The target is subunit IIB of a PTS mannose/fructose/sorbose transporter from Bacillota: MKVFRIDYRLLHGQVAFAWVNHFNINAILVANDDVVSNEMRKSALRLAKPASSKLIFKSIQDSIDAINSGVTDKYNLLIVVENISDAKKLLLAISGIEEINLGLSMKKDGSTKLANAVYADSKEIEDLKEILNNNFKIYLQQSPTDKKEYIDINLLERV

The starting design is a 94-residue minibinder: MSYYYRTLIDENASLEDFKEAFLYLLEELIKAVIDAAGDGDIQDFDSNYAYEIEEAYKILKQRYLDIKTASEEQLKRFIKLYKDDVKFFVFIKQ

Co-folded model of the target and the binder:
């Protein structure tokens, strides 16, 4: 089982614990090109990790390679990416993911609010449309016990 | 959020208070790396895991020593160098 989440804070206390417990996650993959070369940020994310899960850092490309090799298939895996652009890169290159959680997305100049703590600018809206057009489902959900709300092309075109 | 993490993002903190807070942070990070060393059975997923943990430990221990023994001039340079990383740490801990 693979859970895919967009979260610009990557991994933080209450959210990490809630998702890990709900899905019995035993491995967390942080797929991020900047974190892999920054030991202080990796160590900060290690502080946020639930004790029941193992934490792996990989670049986007190394994440693609690991997932496509099948070495991740035996894990209940949480895949976390920082932003919508990284999500698109990874999703279009792998198989086995049907739906993605748009959890937290950073507010920027020119952003539209899609939900509490979820913002997207015009480029990010285009990336979300491309993900939907490649047969992925996108759902808004802060916590795994919140209502799962799917978004569609019509919502994105109206923003 | 702890006193030490608030001190790390306080632009009015004294150098001495910042140093104490930064050393506190580095101790917490070193503990997290030591805890992560117990996860070595993940090497079928990540074949470099043990090496990465060993390098992380060395890097953090050296940074602890650098801050602990820093002159005031060196400490001012470390504040600038790690400003964004410190903000990331505080952001994660919230």
């Amino acid at each position: 089982m693979k859970v895919f989440r967009i979260d610009y804070r990557l991994l933080h206390g209450q959210v990490a614990f809630a998702w890990v417990n709900h899905f019995n996650i035993n491995a967390i993959l942080v797929a991020n090109d900047d974190v892999v070369s920054n030991e202080m940020r990796k160590s900060a994310l290690r502080l946020a990790k639930p004790a029941s899960s193992k934490l792996i850092f990989k670049s986007i490309q190394d994440s693609i390679d690991a997932i496509n090799s099948g070495v991740t298939d035996k894990y209940n895996l949480l895949i976390v990416v920082e932003n919508i652009s990284d999500a698109k890169k990874l999703l279009l290159a792998i198989s086995g993911i049907e739906e993605i959680n748009l959890g937290l997305s950073m507010k920027k100049d020119g952003s539209t609010k899609l939900a509490n703590a979820v913002y997207a600018d015009s480029k990010e809206i285009e990336d979300l449309k491309e993900i939907l057009n490649n047969n992925f489902k996108i759902y808004l959900q802060q916590s795994p016990t919140d209502k799962k709300e799917y978004i569609d092309i019509n919502l994105l075109e109206r923003v | 959020m702890s006193y030490y993490y608030r001190t790390l993002i306080d632009e009015n903190a004294s150098l001495e208070d910042f140093k104490e807070a930064f050393l506190y942070l580095l101790e917490e990070l070193i503990k997290a790396v030591i805890d992560a060393a117990g996860d070595g059975d993940i090497q079928d997923f990540d074949s470099n895991y043990a090496y990465e943990i060993e390098e992380a430990y060395k890097i953090l221990k050296q940074r602890y020593l650098d801050i602990k023994t820093a002159s005031e001039e060196q400490l001012k340079r470390f504040i600038k160098l790690y400003k964004d990383d410190v903000k990331f740490f505080v952001f994660i801990k919230q």

The site centers on the target helix spanning Glu39 to Ala48. To one side lies a strand bearing Lys54, Ile56 and Lys58, near Lys74 and Tyr75; to the other, a loop carrying Tyr8 and Arg9. The binder meets it with helices 2, 3 and 4 and the loop after helix 2. Every structure and outcome here is a computed prediction, not a laboratory measurement. Each round mutates the parent, the best binder so far, which stays in place unless beaten.

Following p.Ala56Asn and p.Asp85Gln, the target is predicted to be bound worse than by the parent. In binder helix 3, Asn56 trades packing on target Glu39 for hydrogen bonds to Glu39, Ser43 and Arg46. In helix 4, neutral Gln85 loses aspartate's salt bridge to target Arg41 and hydrogen bond to Asn38, which may outweigh the new bonds.

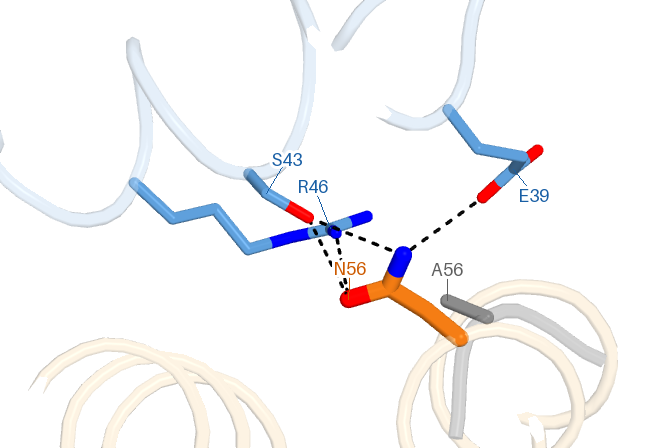
The p.Ala56Asn mutation beside target Glu39, Ser43 and Arg46, with the old side chain gray, the new one orange and target residues blue. The close-ups each come from a single predicted structure, whose polar contacts are dashed; the text counts only contacts that most of the models share.

Next, p.Ile42Asp and p.Phe88Gln render the binder less sticky in the prediction. The binder's loop residue Ile42 packs on target Lys54, Ile56 and Tyr75; aspartate instead makes polar links to Lys74 and Tyr75. In helix 4, Phe88 rests on target Arg41, Ala44 and Leu45, whereas glutamine only grazes Arg41. Both mutations surrender hydrophobic packing, a plausible cost.

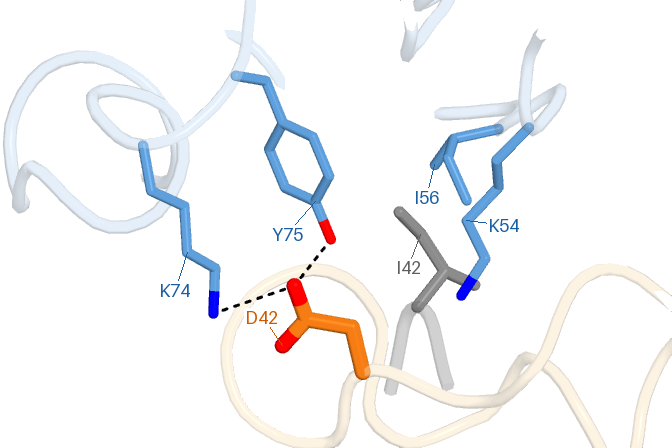
The p.Ile42Asp mutation with target Lys54, Ile56, Lys74 and Tyr75.

With p.Asp39Tyr and p.Phe88Trp, the complex shows essentially unchanged predicted binding. The binder loop loses Asp39's salt bridge to target Lys49, but its Asp41 switches over from Lys54 to take that partner. Binder Trp88 still packs on target Arg41 and Leu45, perhaps preserving enough of phenylalanine's role.

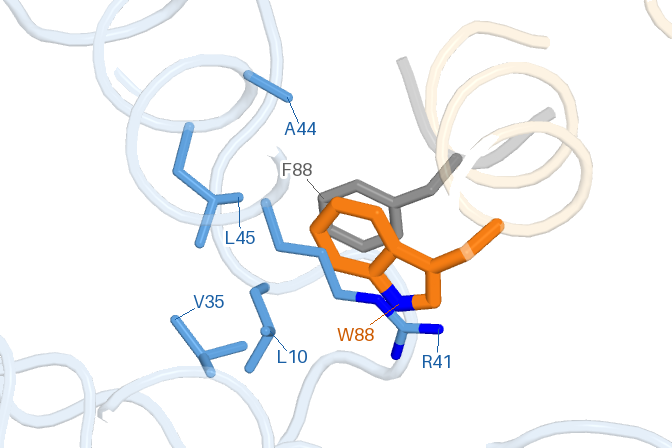
The p.Phe88Trp mutation with target Leu10, Val35, Arg41, Ala44 and Leu45.

As far as modelled binding goes, p.Leu29Ser with p.Ile53Tyr is severely detrimental. No reliable pose emerges, so the new contacts are unknown. In the parent, Leu29 of helix 2 covers target Ser43, Ala44 and Leu47, while Ile53 of helix 3 only brushes Arg46. Shrinking the leucine to a polar stub is the likelier cause, though unproven.

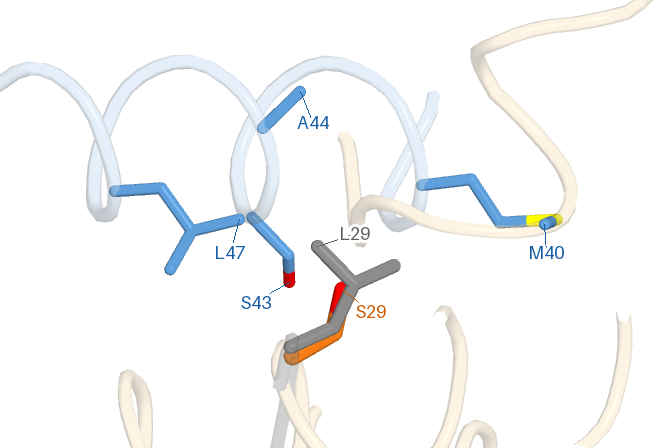
The p.Leu29Ser variant laid onto the parent's pose, with target Met40, Ser43, Ala44 and Leu47.

At a glance, p.Leu60Gln with p.Phe88Trp seems to hurt predicted binding. Gln60 in binder helix 3 turns a light touch on target Ser43 into a hydrogen bond, but Trp88 now merely skims target Tyr8, Arg41 and Ala44. Since tryptophan was tolerated with a different partner mutation, its fit appears to depend on context.

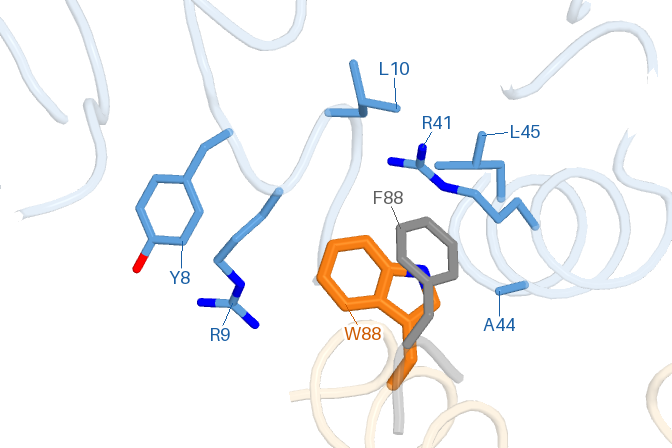
The p.Phe88Trp mutation with target Tyr8, Arg9, Leu10, Arg41, Ala44 and Leu45.

The computed consequence of p.Leu26Ala and p.Phe88Val is greatly weakened binding. The binder cannot be placed with confidence. Valine is probably too short to replace the ring against target Arg41, Ala44 and Leu45. Leu26 in binder helix 2 scarcely reaches target Met40, but trimming it could disturb the binder's own fold.

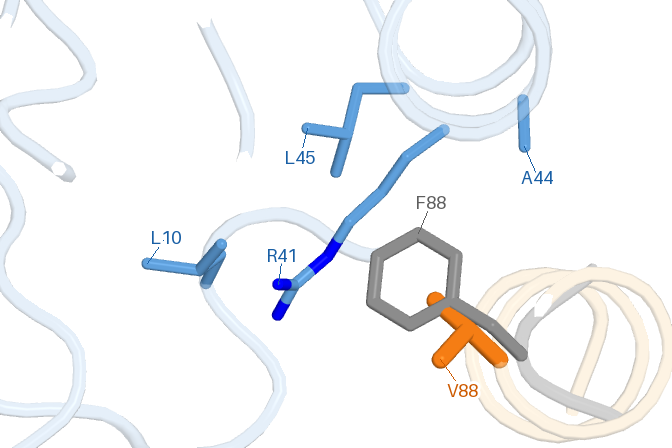
The p.Phe88Val mutation with target Leu10, Arg41, Ala44 and Leu45.

After p.Asp85Ser and p.Phe89Val, the target is expected to be held less well than by the parent. Val89 in binder helix 4 keeps the contact with target Ala44, and Ser85 still packs on Met40. As with glutamine at binder position 85, however, the links to target Asn38 and Arg41 vanish, again suggesting that the carboxylate matters.

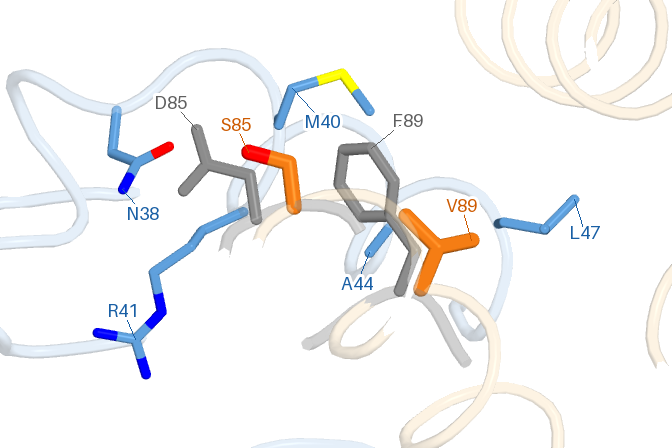
The p.Phe89Val and p.Asp85Ser mutations with target Asn38, Met40, Arg41, Ala44 and Leu47.

Together, p.Leu29Met and p.Gly40Asp make the binder stickier in the prediction. Flexible Met29 retains leucine's contacts and also reaches target Met40, while binder Leu60 settles on target Ser43. Position 40 in the binder loop makes no lasting contact as either residue. Broader packing could explain the gain, but so could an indirect effect on the loop. This design becomes the parent.

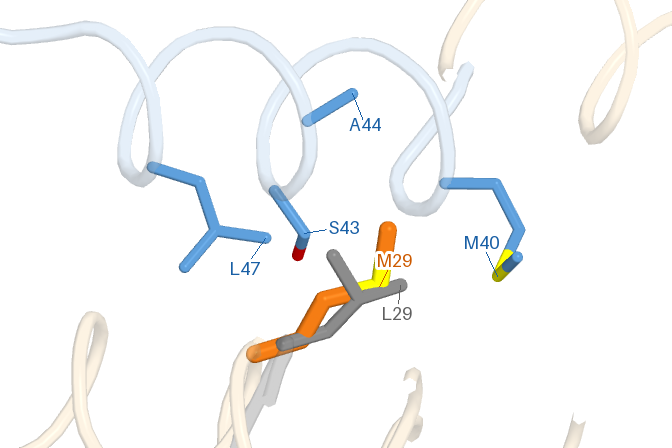
The p.Leu29Met mutation with target Met40, Ser43, Ala44 and Leu47.

Following p.Ala32Arg and p.Ala56Asn, the complex shows badly impaired predicted binding. Arg32 in binder helix 2 keeps alanine's packing on target Arg46 and Leu47 and adds a hydrogen bond to Leu47's backbone. Binder Asn56 again bonds to target Glu39, Ser43 and Arg46. Yet neighboring packing is lost, including binder Arg63 on target Met40. Larger polar groups may keep the helices from seating closely.

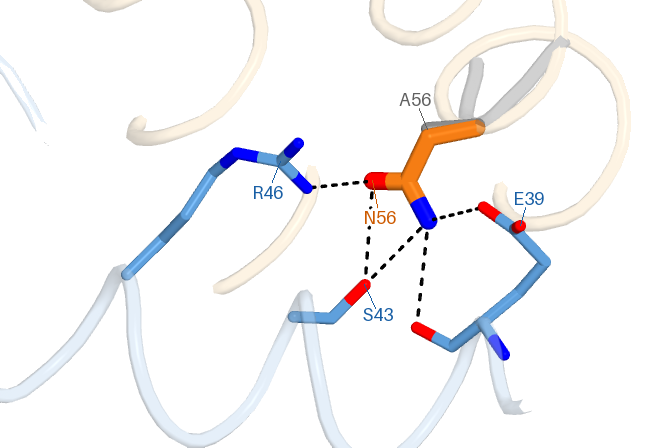
The p.Ala56Asn mutation with target Glu39, Ser43 and Arg46.

For modelled binding, p.Ala36Ser with p.Phe91Lys is beneficial. Ser36 in binder helix 2, like alanine, hardly engages the target. Lys91 in helix 4 preserves phenylalanine's packing on target Tyr8 and Arg9 and the backbone bond to Arg9. Its amine adds a hydrogen bond to Tyr8's backbone and a salt bridge to target Glu82. Gaining polar contacts without sacrificing packing probably explains the result, and both mutations carry forward.

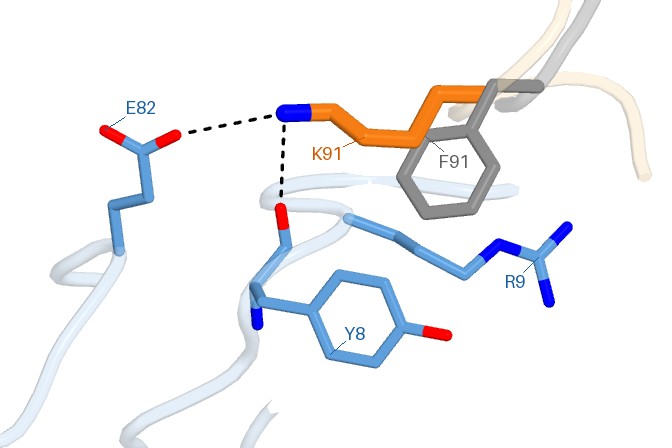
The p.Phe91Lys mutation with target Tyr8, Arg9 and Glu82.

On first inspection, p.Ser36Asp with p.Ile92Leu seems neutral for predicted binding. Binder Asp36 forms salt bridges to target Lys49 and Lys54, but binder Asp39 loses its own to Lys49. In helix 4, Leu92 keeps target Ala44 and Leu45 and gains Ala48 while releasing Arg9. These exchanges may cancel, and the parent stands.

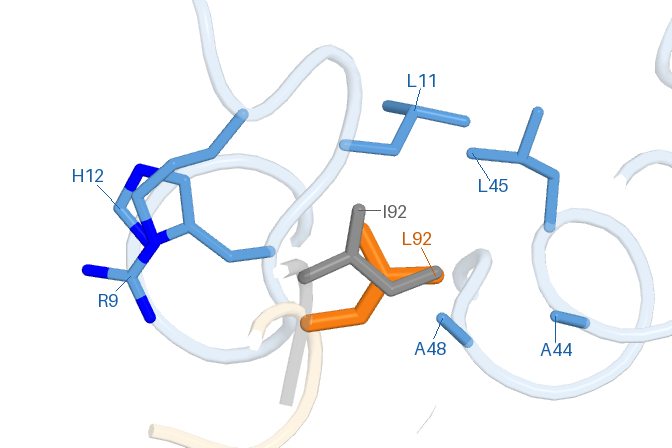
The p.Ile92Leu mutation with target Arg9, Leu11, His12, Ala44, Leu45 and Ala48.

The predicted consequence of p.Met29Leu and p.Lys93Met is strengthened binding. The restored binder Leu29 packs on target Met40, Ser43 and Ala44 but not Leu47. That leucine is now covered by Met93 in binder helix 4, where lysine only grazed target Arg9. A nonpolar partner for Leu47 plausibly helps, and methionine at 29 proves dispensable here. This becomes the parent.

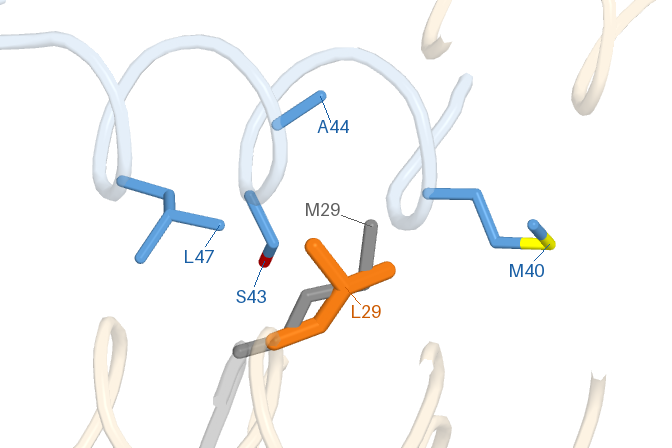
The p.Met29Leu mutation with target Met40, Ser43, Ala44 and Leu47.

With p.Phe88Lys and p.Ile92Ala, the target is predicted to be bound far worse than by the parent. Binder Phe88 by now packs on target Leu10, Val35, Arg41, Ala44 and Leu45; lysine holds none of them and may be repelled by Arg41. Binder Ala92 swaps isoleucine's packing on target Arg9 and Leu45 for glancing contacts. Helix 4 apparently loses much of its hydrophobic grip.

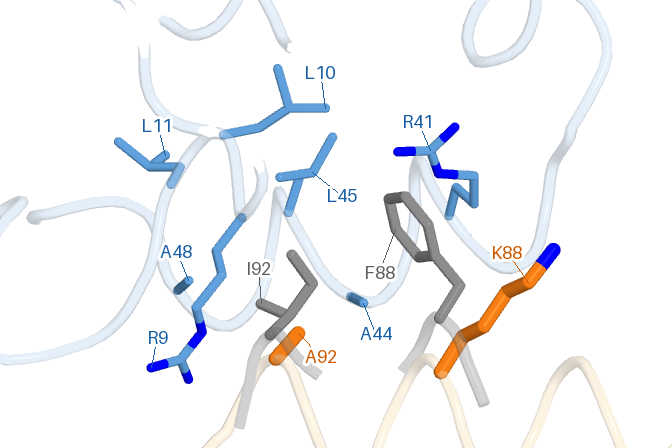
The p.Ile92Ala and p.Phe88Lys mutations with target Arg9, Leu10, Leu11, Arg41, Ala44, Leu45 and Ala48.

In the prediction, p.Leu29Glu and p.Phe89Trp leave the binder much less sticky. The pose shifts: binder Glu29 bonds to target Ser43 and Arg46 but abandons Met40 and Ala44, while binder Trp89 adds Ser43 to its packing on Ala44 and Leu47. Binder Phe22 and Ala32 lose their packing. The charge, the bulkier ring or both may pry the helices out of place.

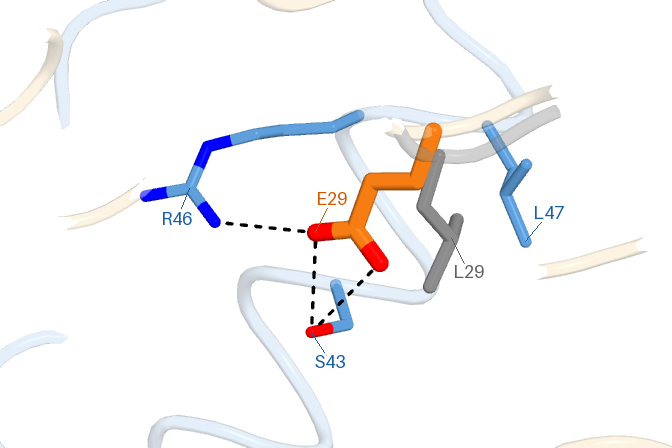
The p.Leu29Glu mutation with target Ser43, Arg46 and Leu47, the old binder laid onto the new pose.

After p.Leu25Asp and p.Ala56Glu, the modelled complex shows sharply impaired binding. Position 25 in binder helix 2 loses its faint contact with target Met40. Binder Glu56 gains a salt bridge to target Arg46 and a hydrogen bond to Ser43, but sits close to the like-charged Glu39. Repulsion may contribute, although neutral asparagine here also appears only in losing designs.

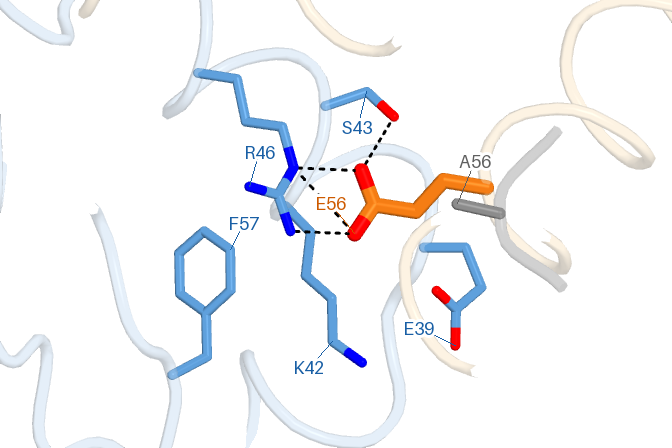
The p.Ala56Glu mutation with target Glu39, Lys42, Ser43, Arg46 and Phe57.

As for predicted binding, p.Ser36Trp with p.Ala56Thr is strongly detrimental. Binder Trp36 only brushes target Lys54, and binder Asp39 moves its salt bridge from Lys49 to Lys54. Binder Thr56 keeps the packing on target Glu39 and adds a hydrogen bond. These contacts do not explain so large a drop.

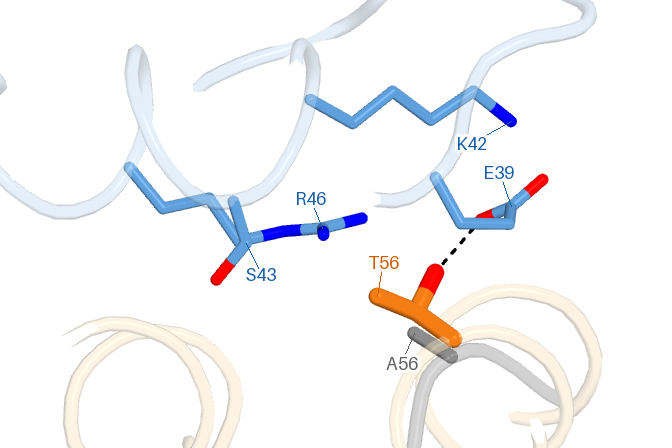
The p.Ala56Thr mutation with target Glu39, Lys42, Ser43 and Arg46.

The best design overall carries p.Ala36Ser, p.Gly40Asp, p.Phe91Lys and p.Lys93Met. It is predicted to bind far better than the start, with a confidently modelled interface: MSYYYRTLIDENASLEDFKEAFLYLLEELIKAVIDSAGDDDIQDFDSNYAYEIEEAYKILKQRYLDIKTASEEQLKRFIKLYKDDVKFFVKIMQ

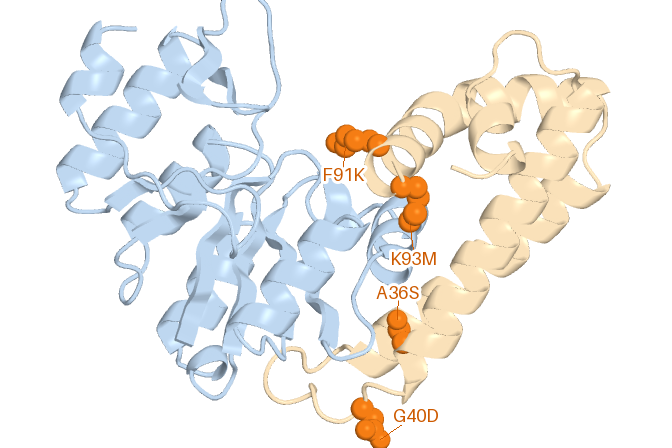
The whole final complex, with the target pale blue, the binder pale orange and side chains differing from the start as orange spheres.

The predictions favor a binder that covers the target helix's Met40, Ala44, Leu45 and Leu47 with nonpolar side chains: leucine or methionine at binder position 29, phenylalanine at 88 and 89, isoleucine or leucine at 92, and methionine at 93. Around that core, they favor binder Asp85 against target Asn38 and Arg41, and binder Lys91 reaching target Tyr8 and Glu82. The binder loop keeps Ile42 and the untested Phe45 on target Ile56 and Tyr75, with aspartates facing Lys49, Lys54 and Lys74.

Because mutations came in pairs, individual preferences remain inferences. Still, the predictions argue against small or polar replacements at binder positions 29 and 88, removing the charge at 85, and enlarging the alanines at 32 and 56. On this target, new hydrogen bonds and salt bridges seldom seem to repay lost packing.